A phenylalanine on one of the target's helices sat among leucines and a valine, forming a greasy surface with a short strand and loops nearby. This was the site on a bacterial head fiber protein where our 92-residue minibinder was modelled.

The target sequence: MATEETLGGVKATAAGEGDTVEVKIGEDGKLYAPAYPTDATESVSGLVKMAVNQADSIAEDTATLVTDFNALLAKLKAAGLMAADEE

The starting binder: SPELDAEAEALANAFTDEDVEVAAASAAKGNPKPLIKLVKKVTKAINKLLKKLSKANGGSDVPKVSPKQFRALLKQVKIAQKLHKVLVKAAS

Folding the sequences together gives this model.
Amino acid sequence: MATEETLGGVKATAAGEGDTVEVKIGEDGKLYAPAYPTDATESVSGLVKMAVNQADSIAEDTATLVTDFNALLAKLKAAGLMAADEE
Amino acid sequence: SPELDAEAEALANAFTDEDVEVAAASAAKGNPKPLIKLVKKVTKAINKLLKKLSKANGGSDVPKVSPKQFRALLKQVKIAQKLHKVLVKAAS
Repeated sequence: MATEETLGGVKATAAGEGDTVEVKIGEDGKLYAPAYPTDATESVSGLVKMAVNQADSIAEDTATLVTDFNALLAKLKAAGLMAADEE
Repeated sequence: SPELDAEAEALANAFTDEDVEVAAASAAKGNPKPLIKLVKKVTKAINKLLKKLSKANGGSDVPKVSPKQFRALLKQVKIAQKLHKVLVKAAS
């Protein structure tokens, strides 16, 4: 019996793999979840969409490499990384 | 994670505006090989940083990153944009 943060009458399933968001009990007895994370900025931690993996290029000339590099840039744009960079 | 921040910074700082300028000058003189190598290296560095961020977040497709990690990604993307302009010119 060690339930120093237990609120009576709360029933919950045991945490599983991936259940990582800690819920806290305020002094008012209410349960509080942390704010939902938002997109990353240069000053605030946040979410980044992963770009789809770009295969290593085997290009040996500039024209062929342009095609491979355009594919990489399109993936970065889809992840939202280039719009922040075009200032 | 200070360790991941340091890795991100190292990957982003591996390439500079001067590296791009040197590669561009070589391509303008008829030797595009340094430019081709630099584009490939930057591509690999971007992929490597993204993989490290995903791994640090349990393989997530939407990892949470620190400001330092995000700035490192943005720095790599800025180098890539400069390289794209130079590469397109060299290919024309």

Every structure was a model, and every effect on binding was computed from those models, not measured. The binder laid its third and fourth helices around that phenylalanine, target F69, and paired a short strand with the target's backbone. A script chose the mutations, always applying them to the running best.

We began with D61G+P63I+H84V. Binder D61 and P63 made backbone hydrogen bonds to target M50 and V48, while H84 touched target F69 and L73 and hydrogen-bonded to N70. Introducing these mutations sharply lowered predicted affinity. No reliable pose emerged. A floppier loop or the loss of the histidine could have been responsible.

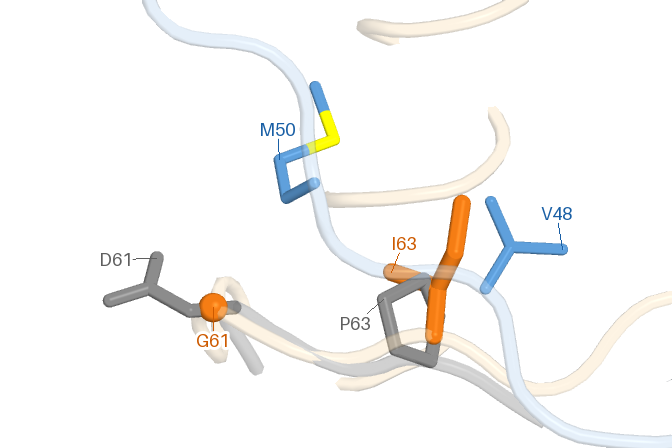
P63I and D61G beside target V48 and M50, with old side chains gray, new ones orange and target residues blue. Here and below, any dashes link polar atoms that lie close in one sampled model; only those that persist from model to model count as bonds in the text.

Next came P67S+L74A, on the fourth helix, where P67 rested on target S43, V44 and S45, and L74 on E42. Predicted binding was flat against the running best. Serine kept S43 and V44, and alanine only grazed E42, suggesting some tolerance along this loop. We kept the starting binder.

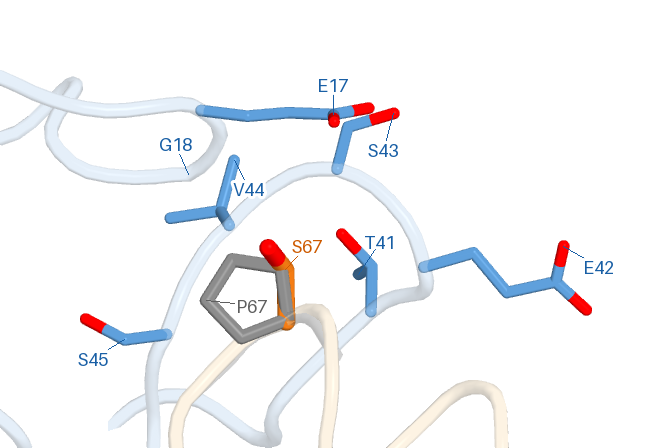
P67S by target E17, G18 and T41 through S45, with the old binder overlaid on the new pose.

In D61P+V65L+L83F, the first two positions hydrogen-bonded to the backbone of target M50 and G46, and L83 lay against target F69. Our screen predicted essentially unchanged binding, and the design was set aside. Both hydrogen bonds survived, as main-chain bonds can when side chains change. The larger phenylalanine hardly reached F69.

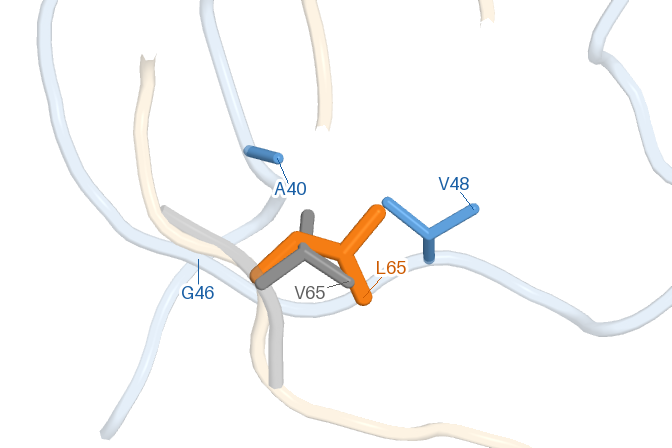
V65L near target A40, G46 and V48.

V77D+Q81N+A91S changed two residues touching target M82 and one touching T62 and A63. Next to the running best, this variant was predicted to bind worse. Aspartate still met M82, asparagine only brushed it, and serine lost A63. A charge against greasy methionine may have been costly.

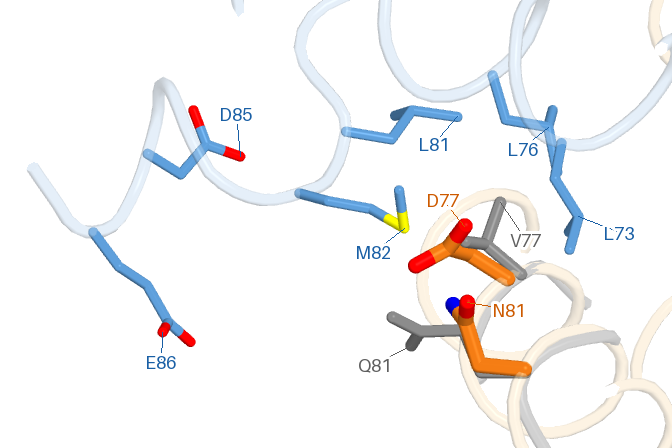
V77D and Q81N among target L73, L76, L81, M82, D85 and E86.

Then came P67S+F70K+Q81R. Binder P67 sat on the target's S43 loop, F70 covered target A40, T41, E42 and V48, and Q81 touched M82. These mutations boosted predicted binding, giving a new running best. Serine again held S43 and V44, and lysine kept A40 and T41. Arginine retained M82, hydrogen-bonded to the backbone of target A83 and formed a salt bridge with D85, despite the like charge of target K77 nearby. Positive charge plausibly suited this acidic target, though no single mutation could be credited.

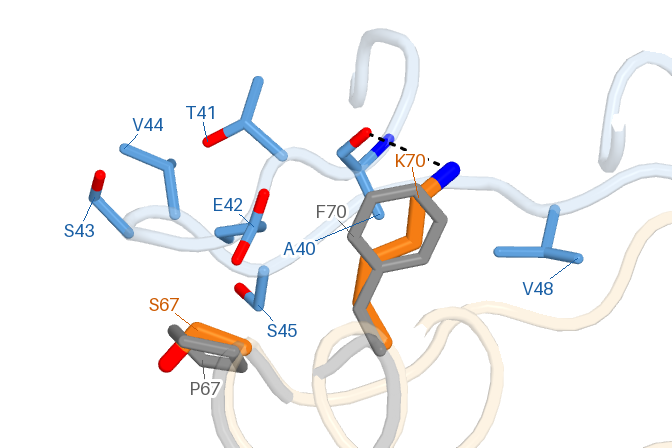
P67S and F70K against target A40 through S45 and V48.

V39L+L73M altered a valine nestled against target L65 and F69 and a leucine that skimmed target V48 and L81. Computed binding came out much weaker than for the running best. Both new residues packed against those partners, but binder L83, V88 and A91 lost contacts along the target helix. Extra bulk may have shifted the fourth helix.

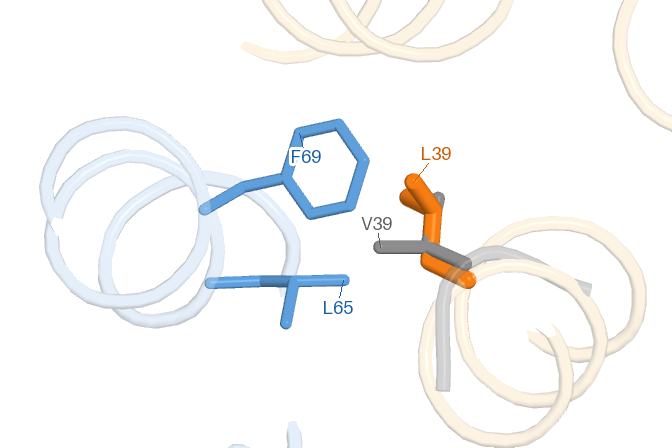
V39L facing target L65 and F69.

In L53A+L87M, binder L53 had no consistent target partner, whereas L87 lay across target T62, L65, V66 and F69. Introducing the pair greatly lowered predicted affinity. The complex could not be modelled with confidence. Methionine may have fitted that surface poorly, or L53 may have supported the binder's own fold.

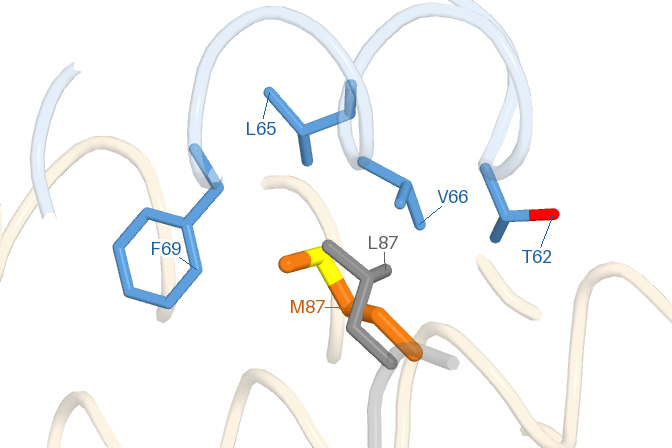
L87M by target T62, L65, V66 and F69.

N47Q+P63V followed. Binder N47 hydrogen-bonded to the backbone of target Q54, and P63 paired with target V48 and touched M50. Predicted binding went up, and this became the running best. Glutamine kept the hydrogen bond and also packed against Q54 and L72, while valine preserved proline's contacts. Binder L50 picked up target L81. Glutamine's reach and valine's liking for strands could each have helped.

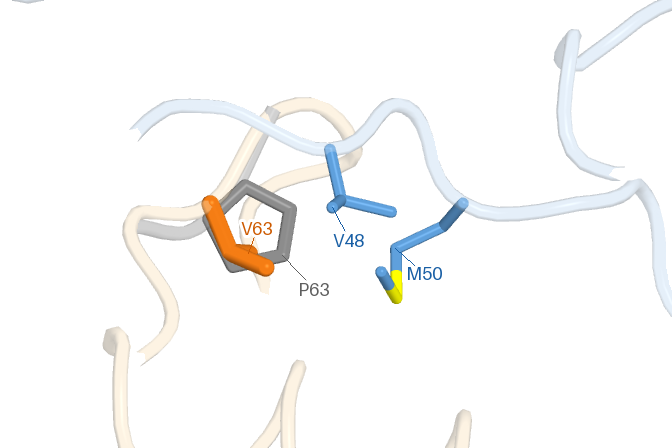
P63V alongside target V48 and M50.

V62S+V77I+L87P replaced residues touching, respectively, target L47, the L81 and M82 pair, and the surface around F69. The screen predicted far weaker binding. No trustworthy pose was found. Proline, which disrupts helices, was an obvious suspect, though it did not arrive alone.

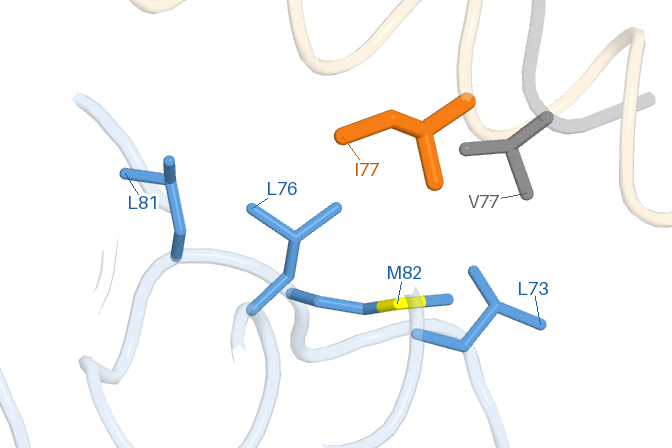
V77I near target L73, L76, L81 and M82.

With D61F+V63L+S67Y, three side chains grew: two paired with target M50 and V48, and one resting on S43 and V44. This variant was predicted to bind far worse than the running best. The backbone bonds held and phenylalanine reached target K49, but tyrosine only skimmed the loop, and binder K70 lost target A40 and T41. Crowding may have pushed that loop away.

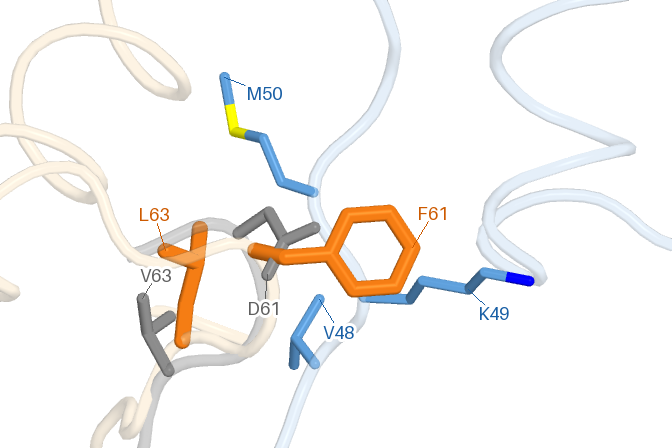
V63L and D61F along target V48, K49 and M50.

Q47M+R71Y changed two hydrogen-bonding residues, which engaged the backbone of target Q54 and E42. The pair strongly reduced predicted binding. Methionine packed against target N53 and L72 but could not supply the hydrogen bond, and tyrosine found no lasting partner. Those exposed backbone groups probably needed their polar partners.

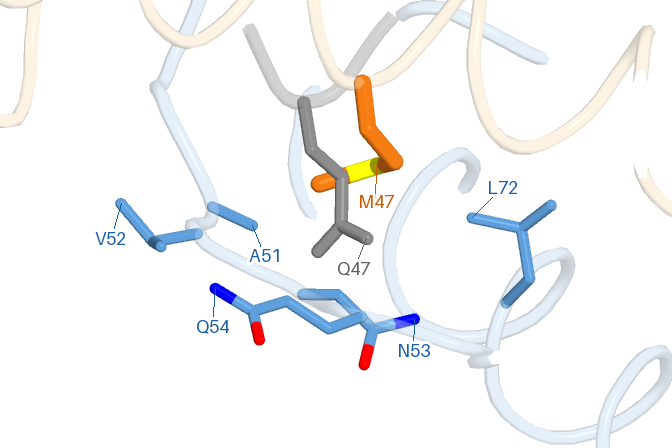
Q47M near target A51 through Q54 and L72.

In V62A+R81H, the valine touched target L47, and the arginine, in this model, held only M82. Computed binding came out much weaker. Alanine barely reached L47, and histidine traded M82 for a hydrogen bond to target E86. That bond apparently could not offset the lost packing.

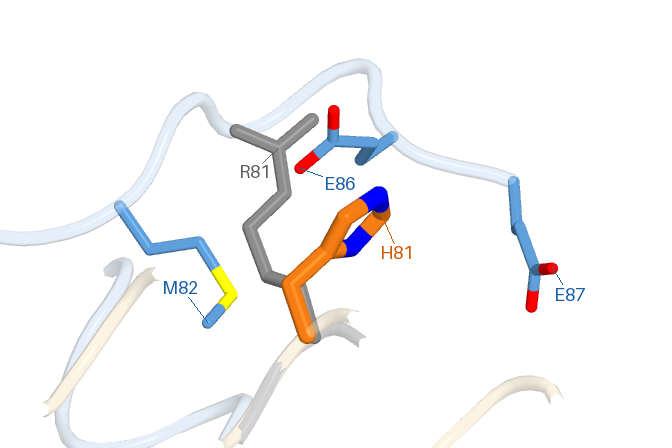
R81H near target M82, E86 and E87.

T43S+K64V+V88K changed binder residues lying against target L72, G46 and V66, respectively. Introducing them raised predicted affinity, and they were carried forward. Serine and lysine made only glancing contacts, valine kept G46, and binder K44 regained target D56. The contacts did not readily explain the gain, although valine may have steadied the strand.

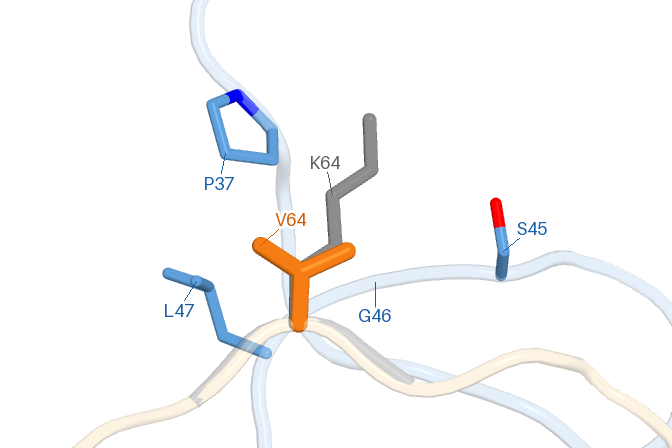
K64V beside target P37, S45, G46 and L47.

Next was S54F+V65Q. Binder S54 touched target M50, and V65 paired with G46 while packing against V48. Predicted binding fell far below the running best. There was no dependable pose to inspect. Phenylalanine may have been too large, or glutamine too polar for a position that had tolerated leucine.

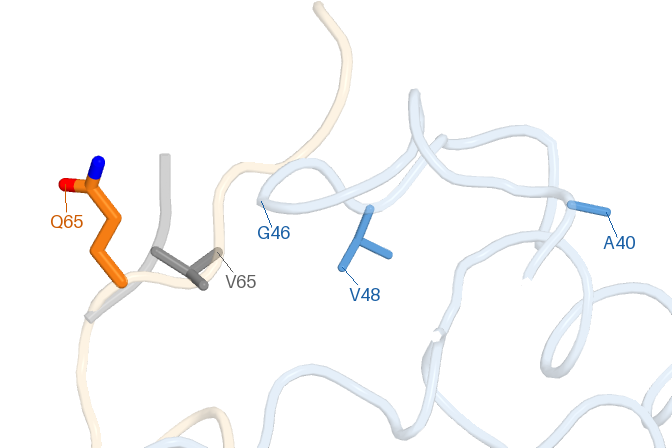
V65Q near target A40, G46 and V48.

In V64A+R81W+A90P, valine sat on target G46, arginine touched M82 and hydrogen-bonded to A83, and alanine grazed T62. The screen predicted a large loss of binding. The new alanine hardly met the strand, tryptophan kept M82 without the hydrogen bond, and binder positions 90 and 91 both left T62. Proline may have distorted the helix end.

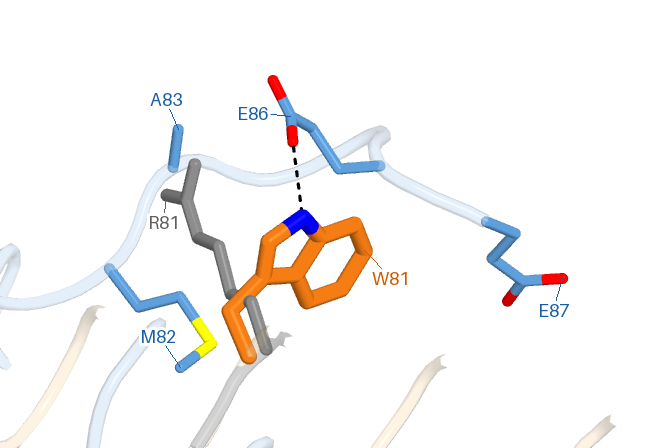
R81W by target M82, A83, E86 and E87.

Q47N+R81L+A90Q revisited the residues facing target Q54 and L72, M82 and A83, and T62. This variant was expected to bind much worse than the running best. Asparagine kept its hydrogen bond but lost the packing, and leucine kept M82 but lost the A83 bond. Glutamine reached T62, while binder P32 left it. The losses fitted a preference for longer polar residues at 47 and 81.

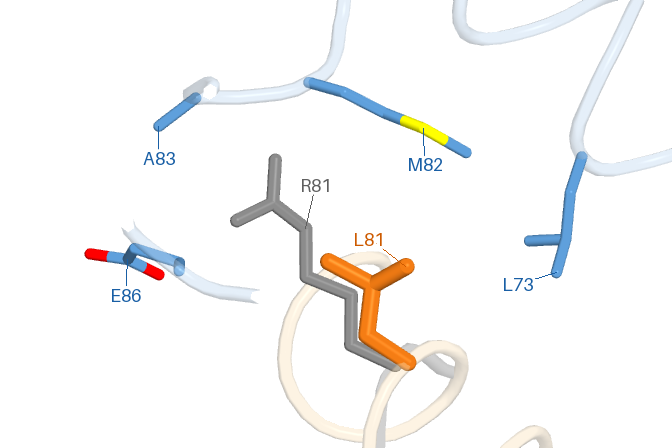
R81L among target L73, M82, A83 and E86.

In S43M+V62A+A80V, binder S43 and A80 lightly touched target F69 and its neighbors, and V62 rested on L47. These mutations reduced predicted binding. Methionine packed against target D68, F69 and L72, and the new valine against F69 and M82, but alanine lost L47. Either that loss or crowding around F69 may have outweighed the added contact.

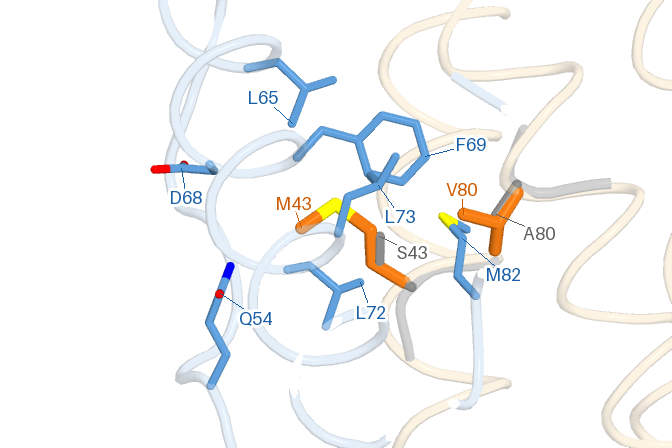
S43M and A80V around target Q54, L65, D68, F69, L72, L73 and M82.

The overall best carried T43S+N47Q+P63V+K64V+P67S+F70K+Q81R+V88K. It had a confidently modelled interface and was predicted to bind far better than the starting binder.

Its sequence: SPELDAEAEALANAFTDEDVEVAAASAAKGNPKPLIKLVKKVSKAIQKLLKKLSKANGGSDVVVVSSKQKRALLKQVKIARKLHKVLKKAAS

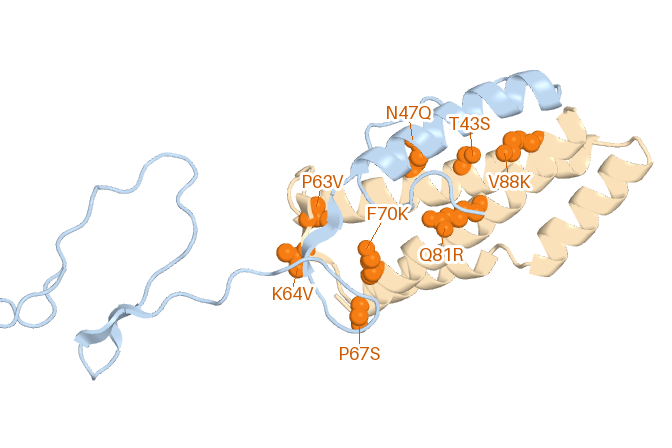
The whole final complex, target pale blue and binder pale orange, with side chains that differ from the start as orange spheres.

So what did this target want? Mutations always came in groups, so the preferences were inferences. Around target L65 and F69, the predictions favored a snug hydrophobic face of binder I36, V39, L83 and L87, with H84 adding a hydrogen bond to target N70. Along target G46 to M50, they favored backbone pairing, with valines at binder 62 through 65. At the rim, they favored long polar side chains that both packed and hydrogen-bonded to the target's backbone: Q47 to target Q54, R71 to E42 and R81 to A83. Small serine at binder 67 and lysine at 70 suited the neighboring loop.

The predictions went against designs that put proline late in the fourth helix, added bulk at binder 39, 54 or 67, shrank V62, placed an acid against target M82, or replaced the polar rim residues with greasy ones.